# Shaping a minibinder for a putative pre-16S rRNA nuclease

Our target was the putative pre-16S rRNA nuclease of Mycoplasma genitalium.

Target sequence: MKYILAIDFGLKKIGTAIANTLDKYPSAFHVFEVKNNFKTAVNNLFLRIKNDGYELEKIVIGFPKFHYYSDIQKAIKSFKQLLEKRFNLPIILVDESNTTSAVKDKLITMDLKHKDFKKAKDTLAAVLILERFFQNYH

Starting binder: SNVIFKLVKKGAKLVIRVLKKLKKKGKITSKEMIKKLKKLINIIIEINELDPNDEYDNLLEMAQKAIDEVQ

The two are predicted to dock like this:
Amino acid sequence: MKYILAIDFGLKKIGTAIANTLDKYPSAFHVFEVKNNFKTAVNNLFLRIKNDGYELEKIVIGFPKFHYYSDIQKAIKSFKQLLEKRFNLPIILVDESNTTSAVKDKLITMDLKHKDFKKAKDTLAAVLILERFFQNYH
Amino acid sequence: SNVIFKLVKKGAKLVIRVLKKLKKKGKITSKEMIKKLKKLINIIIEINELDPNDEYDNLLEMAQKAIDEVQ
Repeated sequence: MKYILAIDFGLKKIGTAIANTLDKYPSAFHVFEVKNNFKTAVNNLFLRIKNDGYELEKIVIGFPKFHYYSDIQKAIKSFKQLLEKRFNLPIILVDESNTTSAVKDKLITMDLKHKDFKKAKDTLAAVLILERFFQNYH
Repeated sequence: SNVIFKLVKKGAKLVIRVLKKLKKKGKITSKEMIKKLKKLINIIIEINELDPNDEYDNLLEMAQKAIDEVQ
């Protein structure tokens, strides 16, 4: 059974979600902290996928729409290259909506320290990216 | 979206449970608890404006009921 992994890229945290290609039901996966560099974060992601026994068909990354080039867009493109090298899989950019970012900001103001809520909050964007991918890409 | 609503519902229930526990332990006053519950209500309203879902009405009622029980 093959899976699709979605990534919400961040400079300090990388949120992820996963779905199999048959039922296409996105679920939260893991949050990877960026402590040293993005290459280490990609390797930790790879090892986690391998150890959990998932076979990926492709990876999708959220890509924020802007009127001009930004530092975060450059970082996402560099991260995409690291993913391509490590996984040898198609890496697809999926447009991120302003609604997702705004809702994430509102949830941060709730300031809950409970472990399960923090994971759900930090993976929310990745789940929505995967939902949008399935809606727009058959 | 249903994913956003489920997350907000989980967070709201957790906030209410934590506030009730702190109030019972005497670590917050009724006034402090009401202030935090009103903040929760405002956050839910703002999220509903950004990503509308009719089920937020039930969640807002639950948070208001928690205020009423403290007053």

Every structure and every change in binding that follows was predicted by computation, and none was measured.

## The first helix and its neighbor

We began with L7H+A12L, two swaps in the binder's first helix. Carrying them, the binder was predicted to bind worse than the starting design, our initial template. Binder L7 had rested against target L107, F117, A120 and L124, while binder A12 only grazed target M110. The variant could not be placed reliably, so we had no new contacts to inspect. A polar histidine probably suited those greasy neighbors poorly, although the larger side chain at position 12 may have shared the blame.

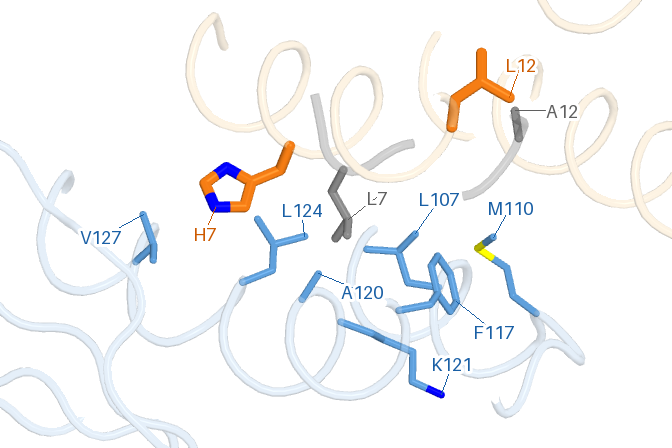
Binder swaps L7H+A12L near target L107, M110, F117 and L124, with old side chains in gray, new ones in orange and target residues in blue. Throughout, dashed lines are the polar contacts of just the one model drawn; the discussion ignores those that don't recur across predictions.

The next step was V3A+G11F, in the same helix. For this variant, predicted affinity rose far above the template's. Binder G11, lacking a side chain, had hardly reached the target, whereas F11 lay against target L107, M110, F117, K121 and L124. At binder position 3, alanine gave up the valine's contacts with target V127 and L128.

The whole binder also shifted. Its L7 traded target A120 for L128, its L14 traded H114 for F117, and its K10 formed a salt bridge with target E131. Filling a hydrophobic hollow with an aromatic ring seemed the likeliest explanation, but this step could not separate the swaps. Both went into the new template.

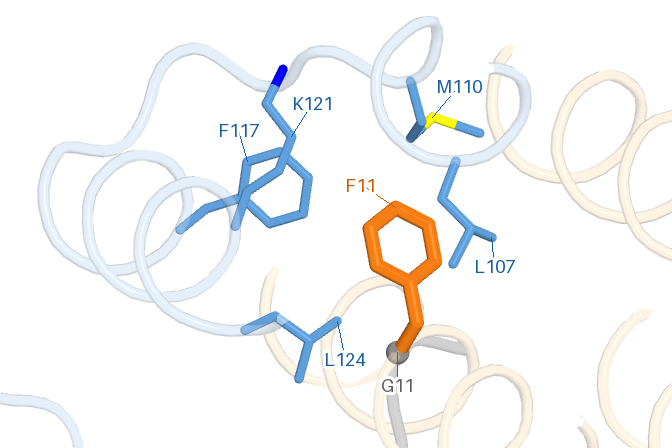
G11F among target L107, M110, F117, K121 and L124, with the old binder laid onto the new pose.

Over on the second helix came K39E+E46D. Modelled binding with this pair held about steady. Binder K39 had touched target T109 and M110 and hydrogen-bonded to the T109 backbone, while glutamate merely brushed M110. The shorter acid at position 46 kept the salt bridge to target K106. Binder K36 and L40 picked up contact with M110, perhaps offsetting the loss, and the template stayed as it was.

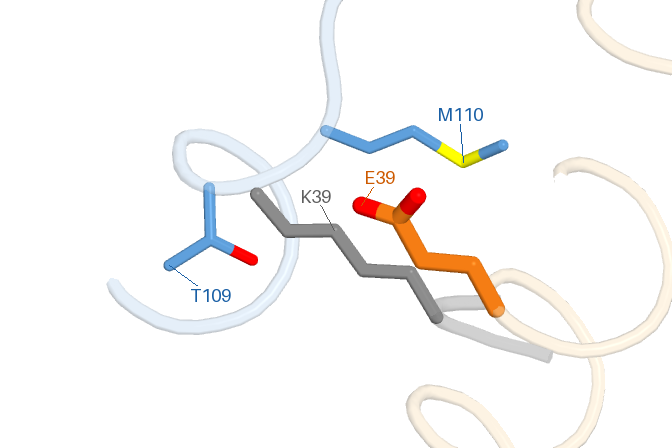
K39E beside target T109 and M110.

F11I+K36E then changed a residue on each helix. Next to the template, this variant was predicted to bind far worse. Of the broad patch that binder F11 had covered, isoleucine reached only target L107. Binder K36 had leaned on target L112 and donated a hydrogen bond to the D111 backbone, but glutamate, which normally cannot donate one, found no lasting partner. The salt bridge from binder K10 to target E131 was among the other losses. All this fitted an important role for the ring, though either swap could have been costly.

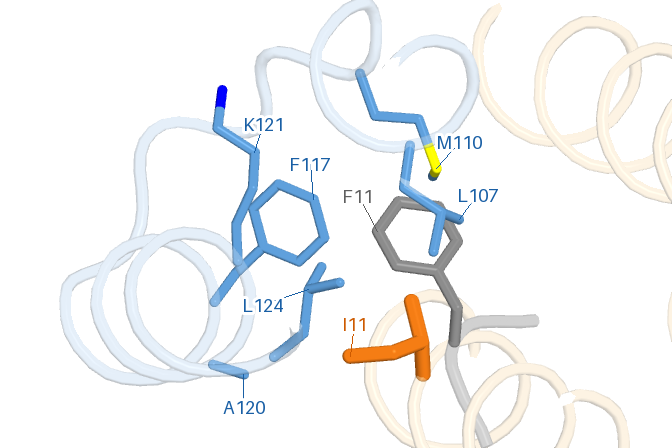
F11I with target L107, M110, F117, A120, K121 and L124.

Back on the first helix, L14F came alone. The computed verdict was reduced binding. Binder L14 had sat against target F117 and A120, and phenylalanine kept both while adding D116. So the contacts did not explain the decline. Possibly a bulky, rigid ring fitted awkwardly beside a charged aspartate. Notice that touching more residues was no guarantee of a better design.

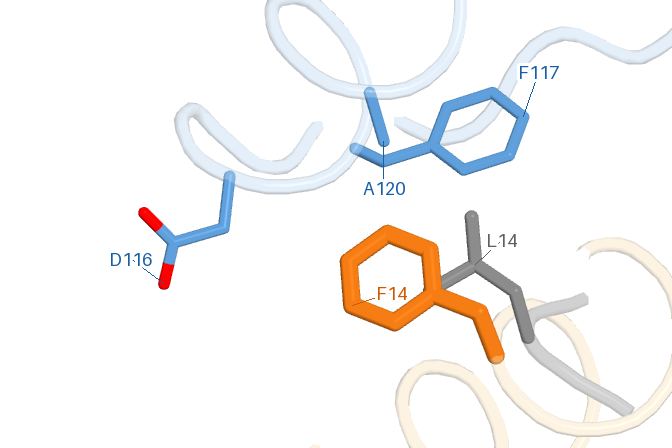
L14F next to target D116, F117 and A120.

## Around target V103, K106 and L107

The following step paired the helices again, with F5Y+L50I. The predicted interaction between the target and this variant was essentially unaffected. Neither ring at binder position 5 engaged the target consistently, so the added hydroxyl presumably had little to act on. In the second helix, binder L50 had touched target K106, and the equally large isoleucine touched both K106 and A102. Neither swap was kept.

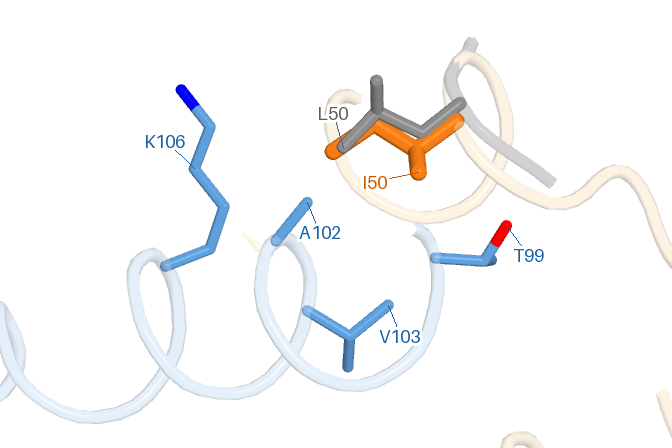
L50I near target T99, A102, V103 and K106.

L7K+F11E put opposite charges on successive turns of the first helix. With these swaps, the binder was expected to bind far worse than the template. Binder L7 had been nestled against target L107, L124 and L128, with binder F11 on the adjoining patch around M110 and F117. No trustworthy arrangement emerged for the variant. Burying a charge means stripping away its water, and this largely nonpolar surface probably offered little in return.

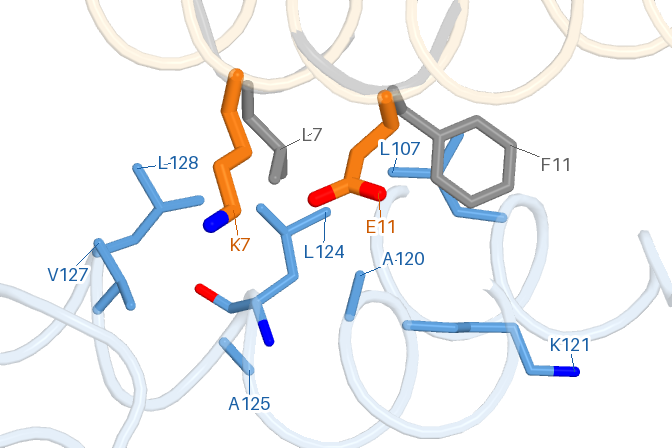
L7K+F11E laid onto the earlier design's pose, near target L107, K121, L124 and L128.

Then came K25D+L50I, with one swap in each helix. For this variant, computed affinity stayed about level with the template's. Binder position 25 had no persistent contact with the target as either lysine or aspartate, which was probably why reversing its charge mattered so little. Binder I50 again added target A102 to the contact with K106, again without a clear benefit, and we kept the template.

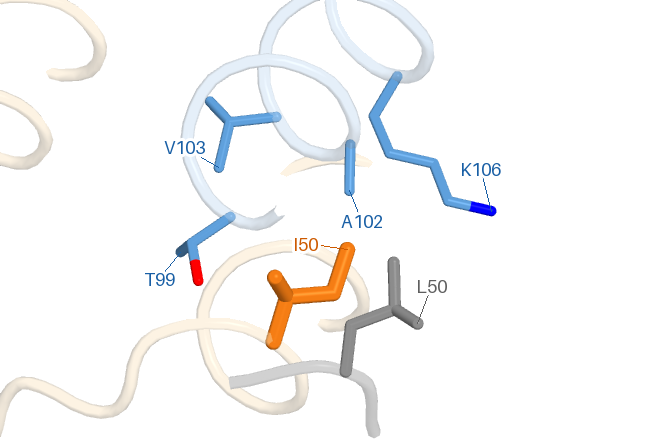
L50I alongside target T99, A102, V103 and K106.

L7M+L14I exchanged hydrophobic residues for others in the first helix. Predicted binding held. The longer, flexible methionine kept the leucine's contacts with target L107, L124 and L128 and extended to V103 and K104. Binder I14 met target F117 and A120, just as leucine had, and binder K21 gained a salt bridge to target D116. Preserving the greasy character apparently sufficed here, but the pair was not carried forward.

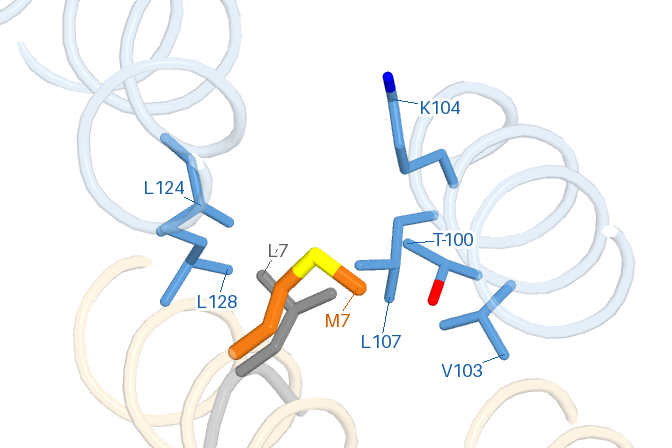
L7M among target V103, K104, L107, L124 and L128.

I47H was a single swap in the second helix. Compared with the template, the variant bound far worse in the prediction. Binder I47 had fitted against target V103, K106 and L107, and with histidine there the binder's position became uncertain. This time we could attribute the result to one residue. A flat, polar ring was presumably a poor substitute for a branched hydrocarbon beside the target's valine and leucine.

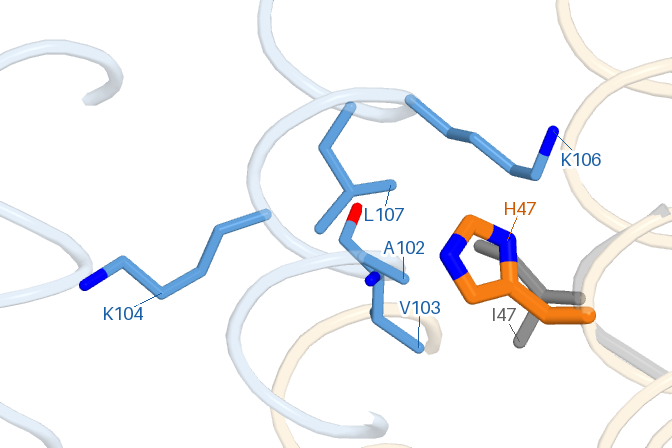
I47H laid onto the earlier design's pose, near target V103, K106 and L107.

## Toward the target's loops and its helix at E131

We returned to the first helix with K10R+V18I. The verdict was improved binding, as modelled. Binder K10 had formed a salt bridge with target E131. Arginine instead lay against target Y25 and hydrogen-bonded to it and to the backbone of P26. Binder I18 kept the valine's contacts with target L112, H114 and F117 and added D116.

Meanwhile, binder A3 settled against target E131 and R132, its backbone hydrogen-bonding to Q135. Arginine's broad hydrogen-bonding group and isoleucine's extra carbon could each have helped, and they entered the template together.

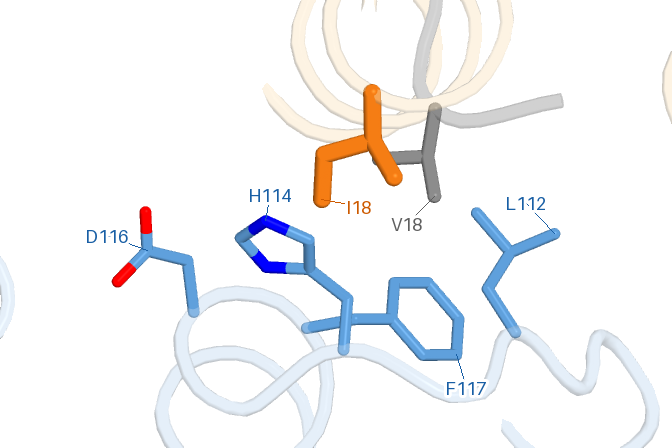
V18I with target L112, H114, D116 and F117.

L7M+K36R followed, spanning both helices. The predicted interaction with the target suffered. In this template, binder L7 touched target L107, L124, V127 and L128, and methionine retained only L124 and L128. Binder R36 preserved the lysine's hydrogen bond to the target D111 backbone and its contact with L112, but lost M110. Remember that methionine had been tolerated earlier, so the difference may have come from the changed template or from the accompanying swap.

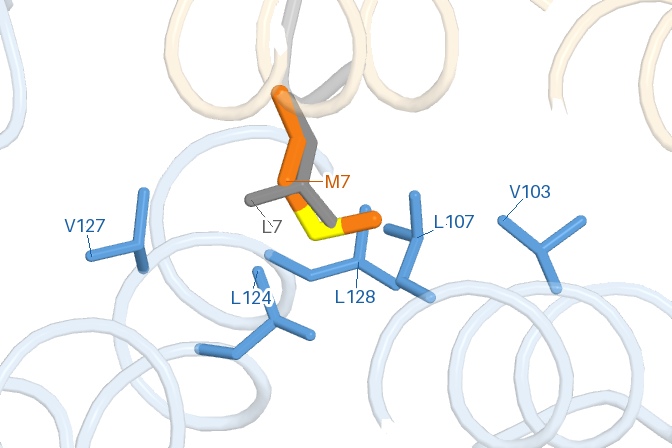
L7M near target V103, L107, L124, V127 and L128.

A3G+I4V trimmed adjacent side chains at the start of the first helix. Carrying this pair, the binder was computed to bind worse than the template. Glycine lost the alanine's contacts with target E131 and R132, along with the backbone hydrogen bond to Q135. Binder V4 still reached target V103, as isoleucine had. Glycine tends to loosen helices, so a frayed end was plausible, although the smaller valine might also have contributed.

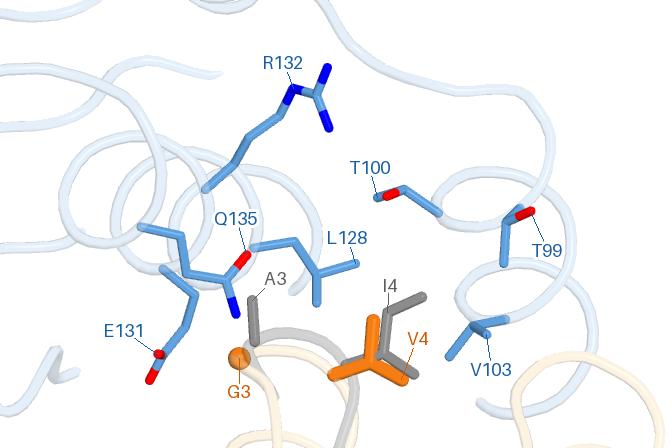
A3G+I4V with target V103, E131, R132 and Q135.

Toward the other end of that helix came L22Q. For this variant, predicted affinity rose relative to the template. Binder L22 had only skimmed target H114, whereas glutamine made a hydrogen bond to the backbone of target K113. An amide able to pair with the loop's backbone apparently served better than an underused hydrophobic group. Q22 became part of the template.

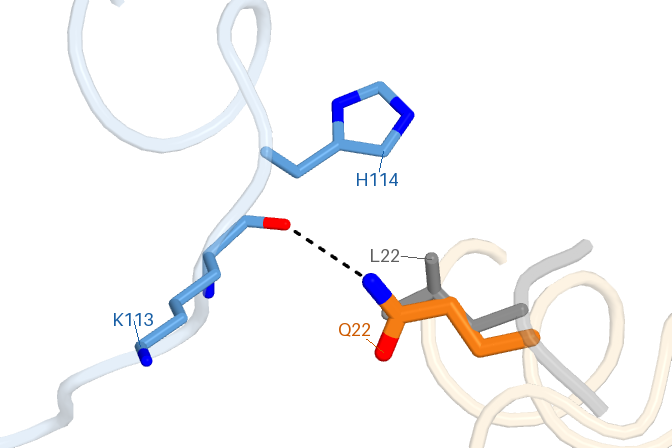
L22Q beside target K113 and H114.

A3I took us back to the start of the helix. Modelled binding worsened. Isoleucine kept the alanine's contact with target E131 but lost R132 and the backbone hydrogen bond to Q135. Nearby, binder K6 let go of target E131 and binder L7 of target V127, although binder F11 gained target L124. The branched side chain may have been too bulky to let this end of the helix sit close.

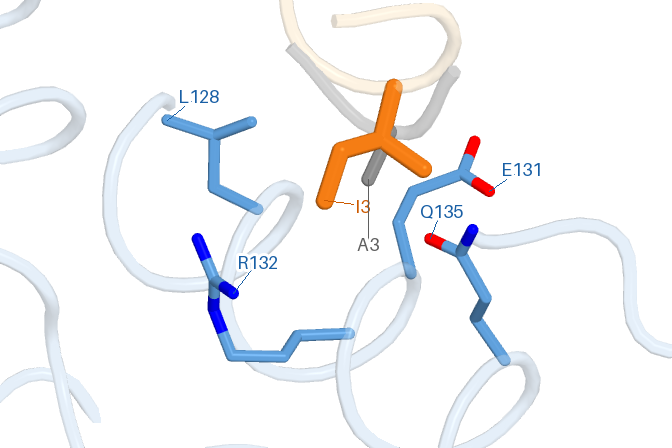
A3I near target L128, E131, R132 and Q135.

L40E placed an acid in the second helix. Next to the template, this variant was predicted to bind far worse. Binder L40 had made only glancing contact with target M110, and glutamate actually touched it more fully. Binder K39 lost target T109, while other contacts appeared, so the contacts alone hardly accounted for so large a drop. Perhaps a charge was unwelcome beside the methionine, or the leucine had helped support the binder's own fold.

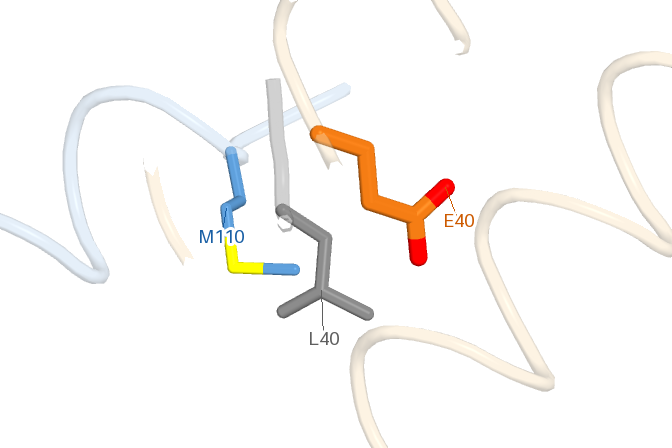
L40E next to target M110.

## The interface as a whole

The best design overall carried V3A+K10R+G11F+V18I+L22Q. It was predicted to bind far better than the starting binder, and its interface was modelled with confidence.

Final binder: SNAIFKLVKRFAKLVIRILKKQKKKGKITSKEMIKKLKKLINIIIEINELDPNDEYDNLLEMAQKAIDEVQ

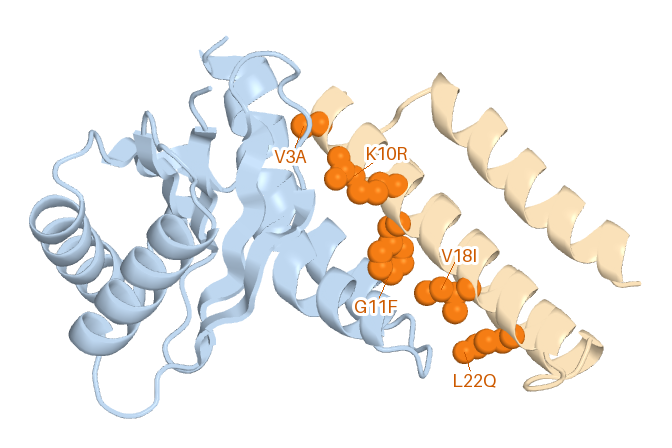
The whole final complex, with the target in pale blue, the binder in pale orange and side chains that differ from the start as orange spheres.

So what did this target want? The predictions favored a hydrophobic center, with the binder's aromatic F11 against target L107, M110 and F117, its L7 against L107, L124, V127 and L128, and its I47 against V103, K106 and L107. At binder position 14, facing target F117, they preferred an aliphatic side chain to a ring.

Around that center, they favored a small alanine at binder position 3 and side chains that could hydrogen-bond to the backbone of the target's loops: binder R10 to P26, Q22 to K113, and K36 to D111. Of those hydrogen-bonding side chains, only Q22 was tested alone, and R10 shared its gain with the hydrophobic I18. Either acid at binder position 46 kept a salt bridge to target K106, and positions 5, 25, 39 and 50 tolerated the swaps tried.

The clearest things to avoid, according to the predictions, were histidine at binder position 47, glutamate at 40, isoleucine at 3 and phenylalanine at 14. Paired swaps also argued against polar or charged residues at 7 and 11, giving up the ring at 11, glycine at 3 and an acid at 36. The favored binder kept its center greasy and closely fitted, and placed its polar groups where the target offered them a partner.